# Mutational analysis of a minibinder against a Rieske domain-containing protein

The target was a Rieske domain-containing protein from the TACK group.

Target sequence: MAWKKIAEKNAIASGKGREFKIDGKRIAVFNQDGFHALDALCVHQDGSIAPGKLDGDIVECPLHFWHYNIKTGELIDYLKDVKLQKYEVQVKDDGIYVDV

Starting minibinder sequence: GKIPIEEVKRILRIVKKELLEILRIARRRFKLSKRGAEEAKRAAFSLFGLFVYILRLRIEPEDKEELDRFDREVMKEIDKEADEIFKGQ

Backbone model:
Amino acid sequence: MAWKKIAEKNAIASGKGREFKIDGKRIAVFNQDGFHALDALCVHQDGSIAPGKLDGDIVECPLHFWHYNIKTGELIDYLKDVKLQKYEVQVKDDGIYVDV
Amino acid sequence: GKIPIEEVKRILRIVKKELLEILRIARRRFKLSKRGAEEAKRAAFSLFGLFVYILRLRIEPEDKEELDRFDREVMKEIDKEADEIFKGQ
């Protein structure tokens, strides 16, 4: 695991998420009450949650409309104890960093 | 064991058919608002996704890309056919 700069401070609009490819991993970073980073692929392994609609801490995947907590990675729908991998985020003077 | 990809596709076509029939029943039995109809459609997508998830665990790794393509195709069919069910609501 290592810190990688992913973007400039303003690269992700408030209330939005963006996907980044970092060391071969697809990572979704959300700017909603701070920055939160998760594996971008939904539990179906089929598509990205990054462009999903945010409502508070909850992102809706646009493929099957399943829901995830962006702070914890927890899947909300149907299944218990299923989570997407969460990554730590730091904002520094020169940009946004994710620990991958 | 593992399920042949063609059998998984057959199962998912049955799931689509039954979900659409449930939507038709809901339309006949309830006076759904435009918002209620949209919520019912999203629920059908979400339930279809549950079956895709479960069945994806039971296929050979080399069949996963084919399943993912089929899933997207059927989701488009559900979208179109659900809109037709609620047309005129």

All structures and effects on binding were predicted computationally, and none was measured.

## 1. D71T

Engineered into the starting design, the D71T mutation was predicted to loosen binding. Asp71, on the binder's third helix, had formed a hydrogen bond with target His64 while lying near the like charge of target Asp46. Threonine removed that charge but could not be placed with confidence, so its contacts remained uncertain. Its shorter side chain may have been unable to reach the histidine. Asp71 was retained.

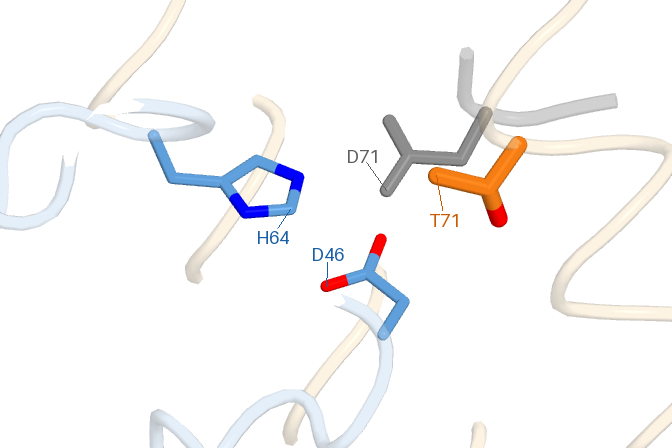
The D71T site, with the old side chain in gray, the new one in orange, and target Asp46 and His64 in blue. These views use one predicted model apiece and draw its polar contacts as dashes; only those that persist from model to model count as bonds in the text.

## 2. S46M

S46M left predicted binding essentially unchanged. Ser46, on the binder's second helix, had made hydrogen bonds to target Trp66 and Tyr78 and rested against the latter. Methionine kept only the backbone hydrogen bond to Trp66 but spread across target Phe65, Trp66, His67, Asp77 and Tyr78. The broader packing may have roughly repaid the lost polar interactions, and the working design kept serine.

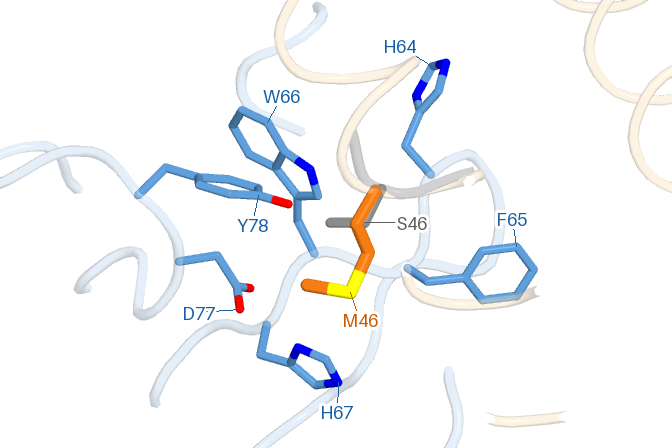
The S46M site with target His64, Phe65, Trp66, His67, Asp77 and Tyr78.

## 3. Y53L

The binder bearing Y53L underperformed the working design in the predictions. Tyr53, on the second helix, had lain against a hydrophobic patch formed by target Val43, Trp66 and Leu79. Leucine still met Val43 and Trp66 but fell short of Leu79, suggesting that the patch called for reach as well as hydrophobicity. Tyrosine stayed.

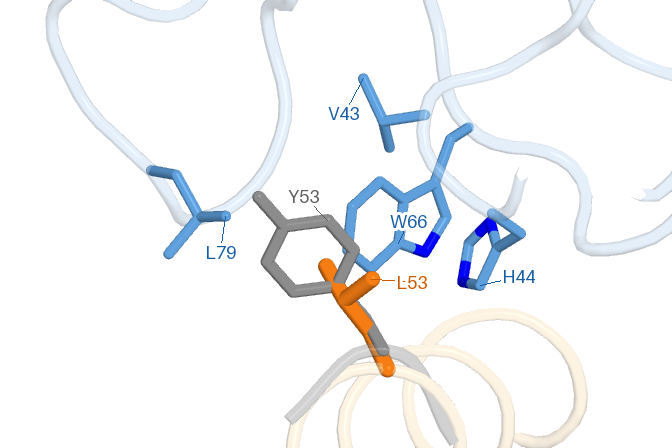
The Y53L site with target Val43, His44, Trp66 and Leu79.

## 4. L47F

For L47F, the computed binding outlook was likely neutral. Leu47, on the second helix, had engaged target Tyr78 through both packing and a backbone hydrogen bond. Phenylalanine preserved the bond but lost the packing, which implied that this side-chain contact contributed little. The mutation was not adopted.

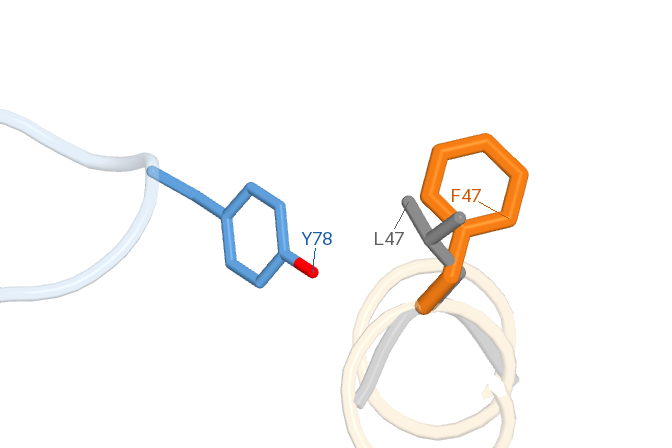
The L47F site with target Tyr78.

## 5. D68N

D68N was read as a probable gain in predicted affinity. Asp68, on the third helix, had pressed against Asp46 in a target loop, bringing two negative charges together. Asparagine maintained the contact with a neutral amide of nearly the same size, so relief of repulsion was the likeliest explanation. D68N entered the working design.

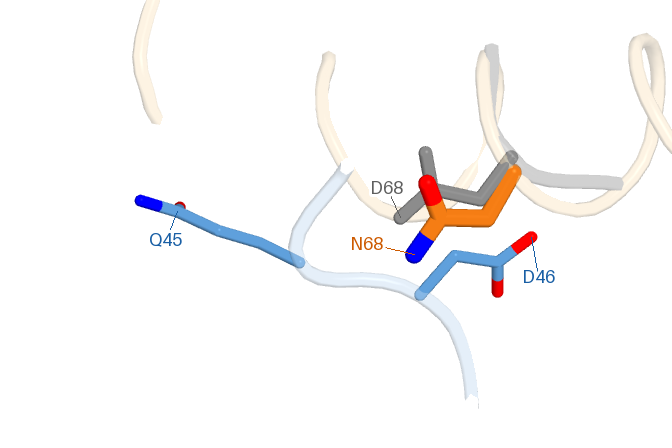
The D68N site with target Gln45 and Asp46.

## 6. N68K

It seemed that N68K left modelled affinity where it was. Like asparagine, lysine lay against target Asp46, and it added a hydrogen bond to the backbone of target Gln45, though no salt bridge appeared. Elsewhere, binder Arg42 no longer sat near target Lys53. Removing the negative charge at position 68 apparently mattered more than supplying a positive one, and Asn68 was kept.

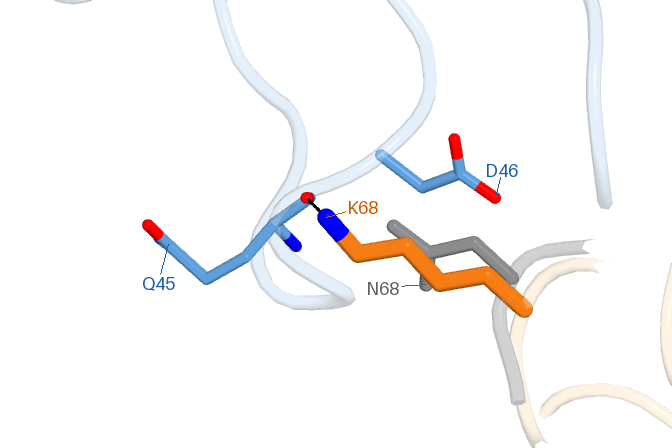
The N68K site with target Gln45 and Asp46.

## 7. L50I

Introduced into the working design, L50I loosened predicted binding. Both leucine and isoleucine at this second-helix position contacted target Trp66 and Tyr78. With isoleucine, however, binder Leu47 lost its packing and its backbone hydrogen bond to Tyr78. Branching closer to the main chain may have disturbed the seating of that tyrosine against the helix. Leu50 remained.

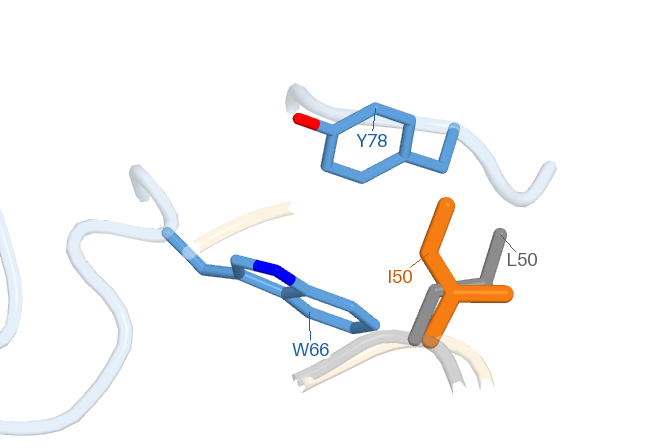
The L50I site with target Trp66 and Tyr78.

## 8. R42K

R42K was predicted to strengthen binding. Arg42, on the second helix, had formed a salt bridge with target Glu60 and leaned on target Phe65, close to the like charge of target Lys53. Lysine reproduced all of these interactions with the target's strands, so the contacts did not explain the gain. R42K was carried forward alongside D68N.

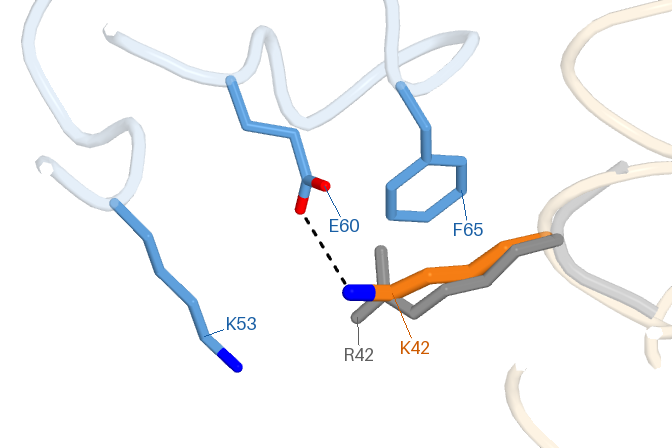
The R42K site with target Lys53, Glu60 and Phe65.

## 9. S46R

The binder bearing S46R was computed to perform much like the working design. Arginine lay along target Phe65, Trp66 and Tyr78 and preserved the backbone hydrogen bond to Trp66, but gave up serine's side-chain hydrogen bonds. As with methionine, a long, flexible residue appeared to exchange polar contacts for packing without net benefit. Serine was again retained.

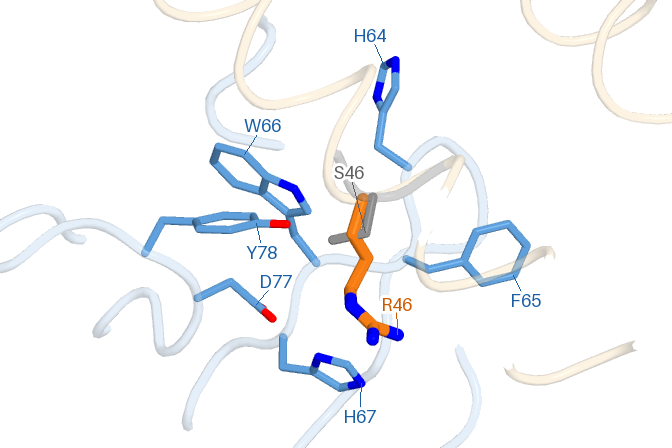
The S46R site with target His64, Phe65, Trp66, His67, Asp77 and Tyr78.

## 10. G49Y

For G49Y, the predicted binding outlook was likely negative. Gly49, on the second helix, had approached target His44 closely enough for a backbone hydrogen bond. Tyrosine kept this bond and set its ring against target His44 and His64, but the surrounding contacts shifted. Binder Tyr53 gained contact with His44 while binder Val52 lost it, binder Asp71 lost its hydrogen bond to His64, and binder Lys42 was no longer near target Lys53. The ring probably crowded the histidines' existing partners, and glycine was kept.

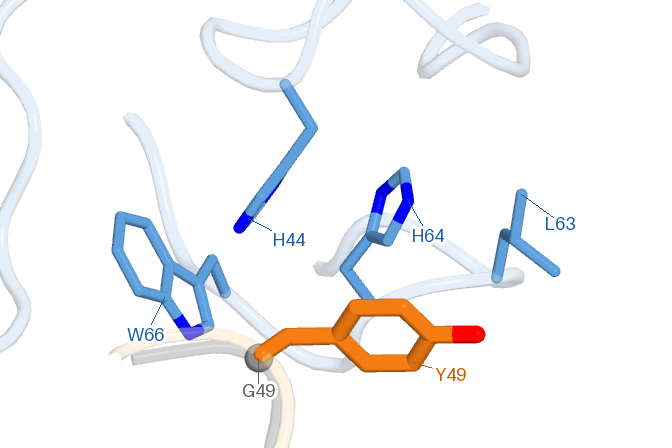
The G49Y site with target His44, Leu63, His64 and Trp66.

## 11. Y53Q

Y53Q was read as a large loss in predicted affinity. Glutamine touched target Val43, His44 and Trp66 and made a hydrogen bond to the Val43 backbone, but, like leucine, it missed target Leu79. The heavier penalty plausibly came from combining that shortfall with a polar amide on a hydrophobic surface. Tyr53 remained in the working design.

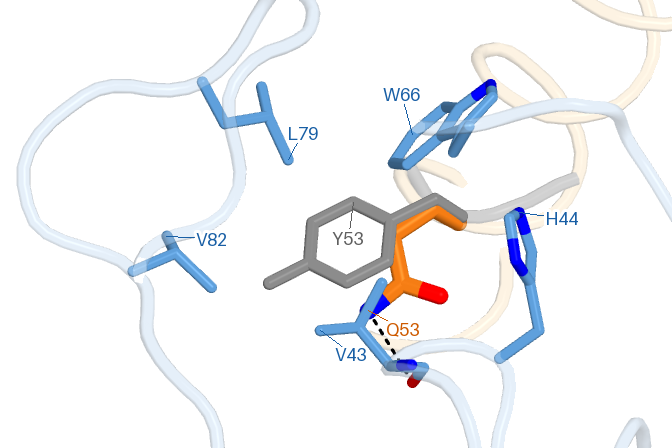
The Y53Q site with target Val43, His44, Trp66, Leu79 and Val82.

## 12. K42S

K42S appeared to leave computed affinity lower. Serine made no stable contact with the target, forfeiting lysine's salt bridge to Glu60 and its packing against Phe65. Neither escape from the charge of target Lys53 nor a hydrogen bond gained between binder Arg56 and the backbone of target His44 seemed to compensate. Lys42 was retained.

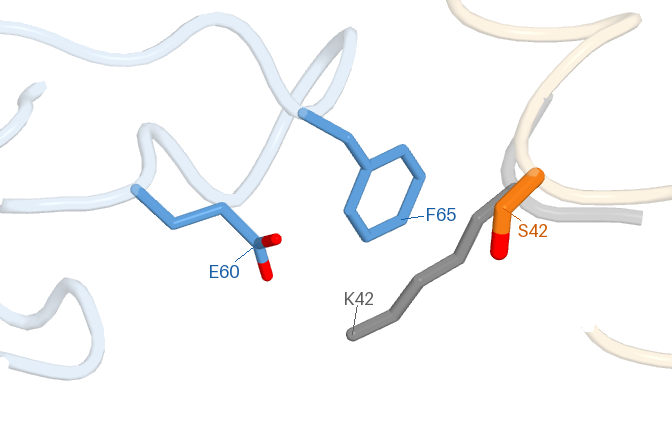
The K42S site with target Glu60 and Phe65.

## 13. F45G

Built into the working design, the F45G mutation was predicted to tighten binding. Phe45, on the second helix, had rested on target Phe65, whereas glycine only grazed target His64 and Phe65. These contacts did not account for the improvement, particularly as glycine usually destabilizes helices. Removing the ring may have let the helix settle more comfortably against the target, but this remained conjecture. F45G joined R42K and D68N in the working design.

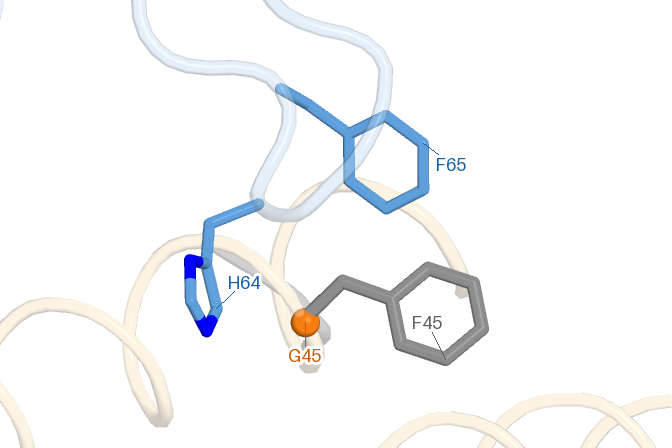
The F45G site with target His64 and Phe65.

## 14. S46H

S46H weakened modelled binding. Histidine contacted target Phe65, Trp66, Asp77 and Tyr78, formed hydrogen bonds with the last two, and kept the backbone bond to Trp66. Binder Tyr53 also gained contact with target His44. Against this, serine's side-chain bond to Trp66 disappeared, binder Leu47 lost its backbone bond to Tyr78, and binder Arg72 lost its packing against target Asp46. The rigid ring may have been harder to accommodate than methionine or arginine, although those were tested before F45G. Ser46 stayed.

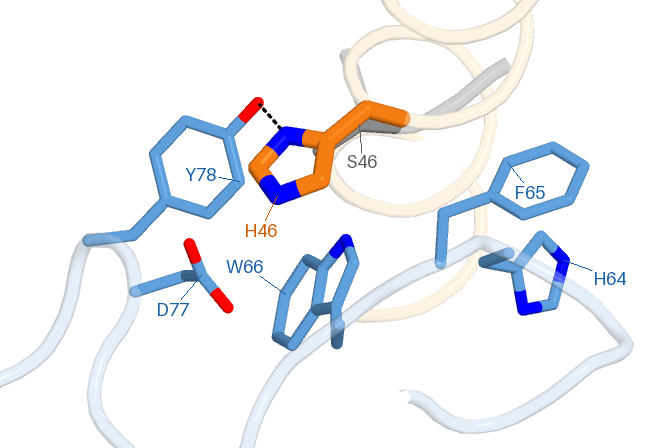
The S46H site with target His64, Phe65, Trp66, Asp77 and Tyr78.

## 15. K64Q

The binder bearing K64Q fell behind the working design in predicted binding. Lys64, on the third helix, had only brushed target Gln45, and glutamine made no persistent contact. So marginal an interaction hardly explained the loss, which may instead have reflected longer-range electrostatics or an effect within the binder. Lysine was kept.

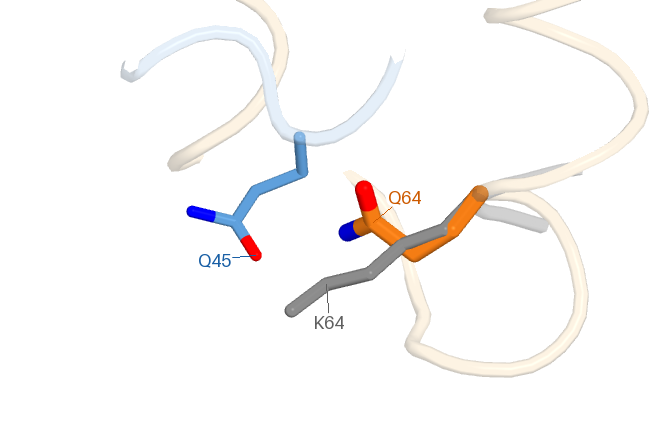
The K64Q site with target Gln45.

## 16. K42R

For K42R, the computed binding outlook was likely neutral. Arginine retained the salt bridge with target Glu60 and the contact with target Phe65, this time without lying near target Lys53. The advantage of lysine in round 8 thus did not recur, possibly because F45G had altered the surroundings one helical turn away. The working design kept Lys42.

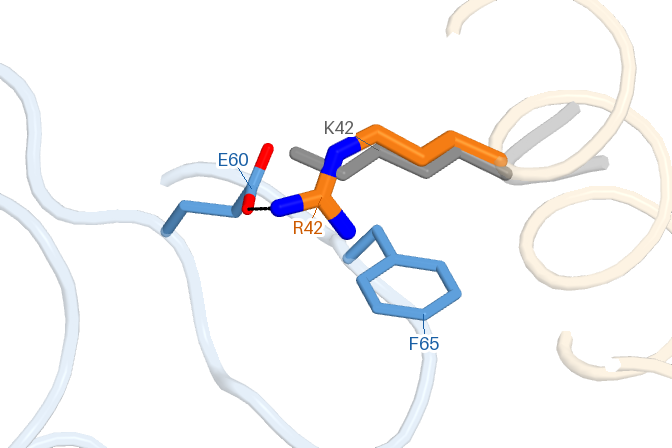
The K42R site with target Glu60 and Phe65.

## The final design and the preferences of the target

The best design overall was R42K+F45G+D68N. It ranked far above the starting design in predicted binding, and its interface was modelled with confidence.

Final sequence: GKIPIEEVKRILRIVKKELLEILRIARRRFKLSKRGAEEAKKAAGSLFGLFVYILRLRIEPEDKEELNRFDREVMKEIDKEADEIFKGQ

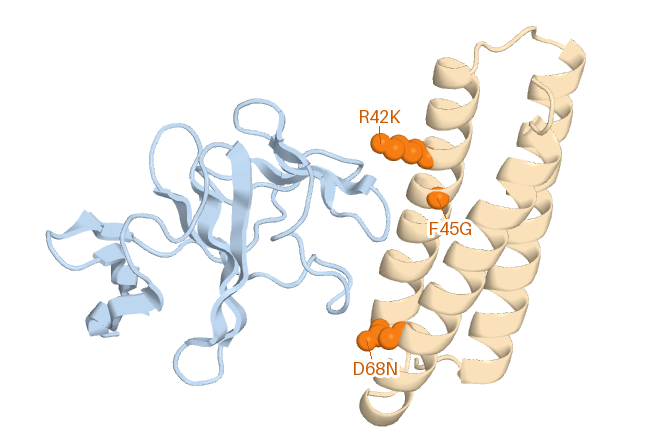
The whole final complex, with the target in pale blue, the binder in pale orange, and the side chains that differ from the start (R42K+F45G+D68N) as orange spheres.

The predictions favored a binder whose second helix fitted closely against the target's aromatic residues. Binder Tyr53 spanned target Val43, Trp66 and Leu79, and shorter replacements fared worse, especially the polar one. Leucine was preferred to isoleucine at binder position 50, beside target Trp66 and Tyr78. A small, hydrogen-bonding serine sufficed at position 46, and glycine was preferred to the aromatic residues examined at positions 45 and 49. Both variants that lost the backbone hydrogen bond between binder Leu47 and target Tyr78 ranked lower, suggesting that it was worth preserving.

Around this core, the predictions favored a long, positive side chain at binder position 42 to pair with target Glu60. On the third helix, they favored asparagine or lysine at position 68 facing target Asp46, which also formed a salt bridge with binder Arg72 in the final model. Binder Lys64 was best retained, as was Asp71, which joined binder Met75 in engaging target His64. The features to avoid were a negative charge at position 68, a bulky ring at 45, 46 or 49, and shortened side chains at 42 or 53. Added contacts alone did not improve predicted binding when they displaced interactions already in place.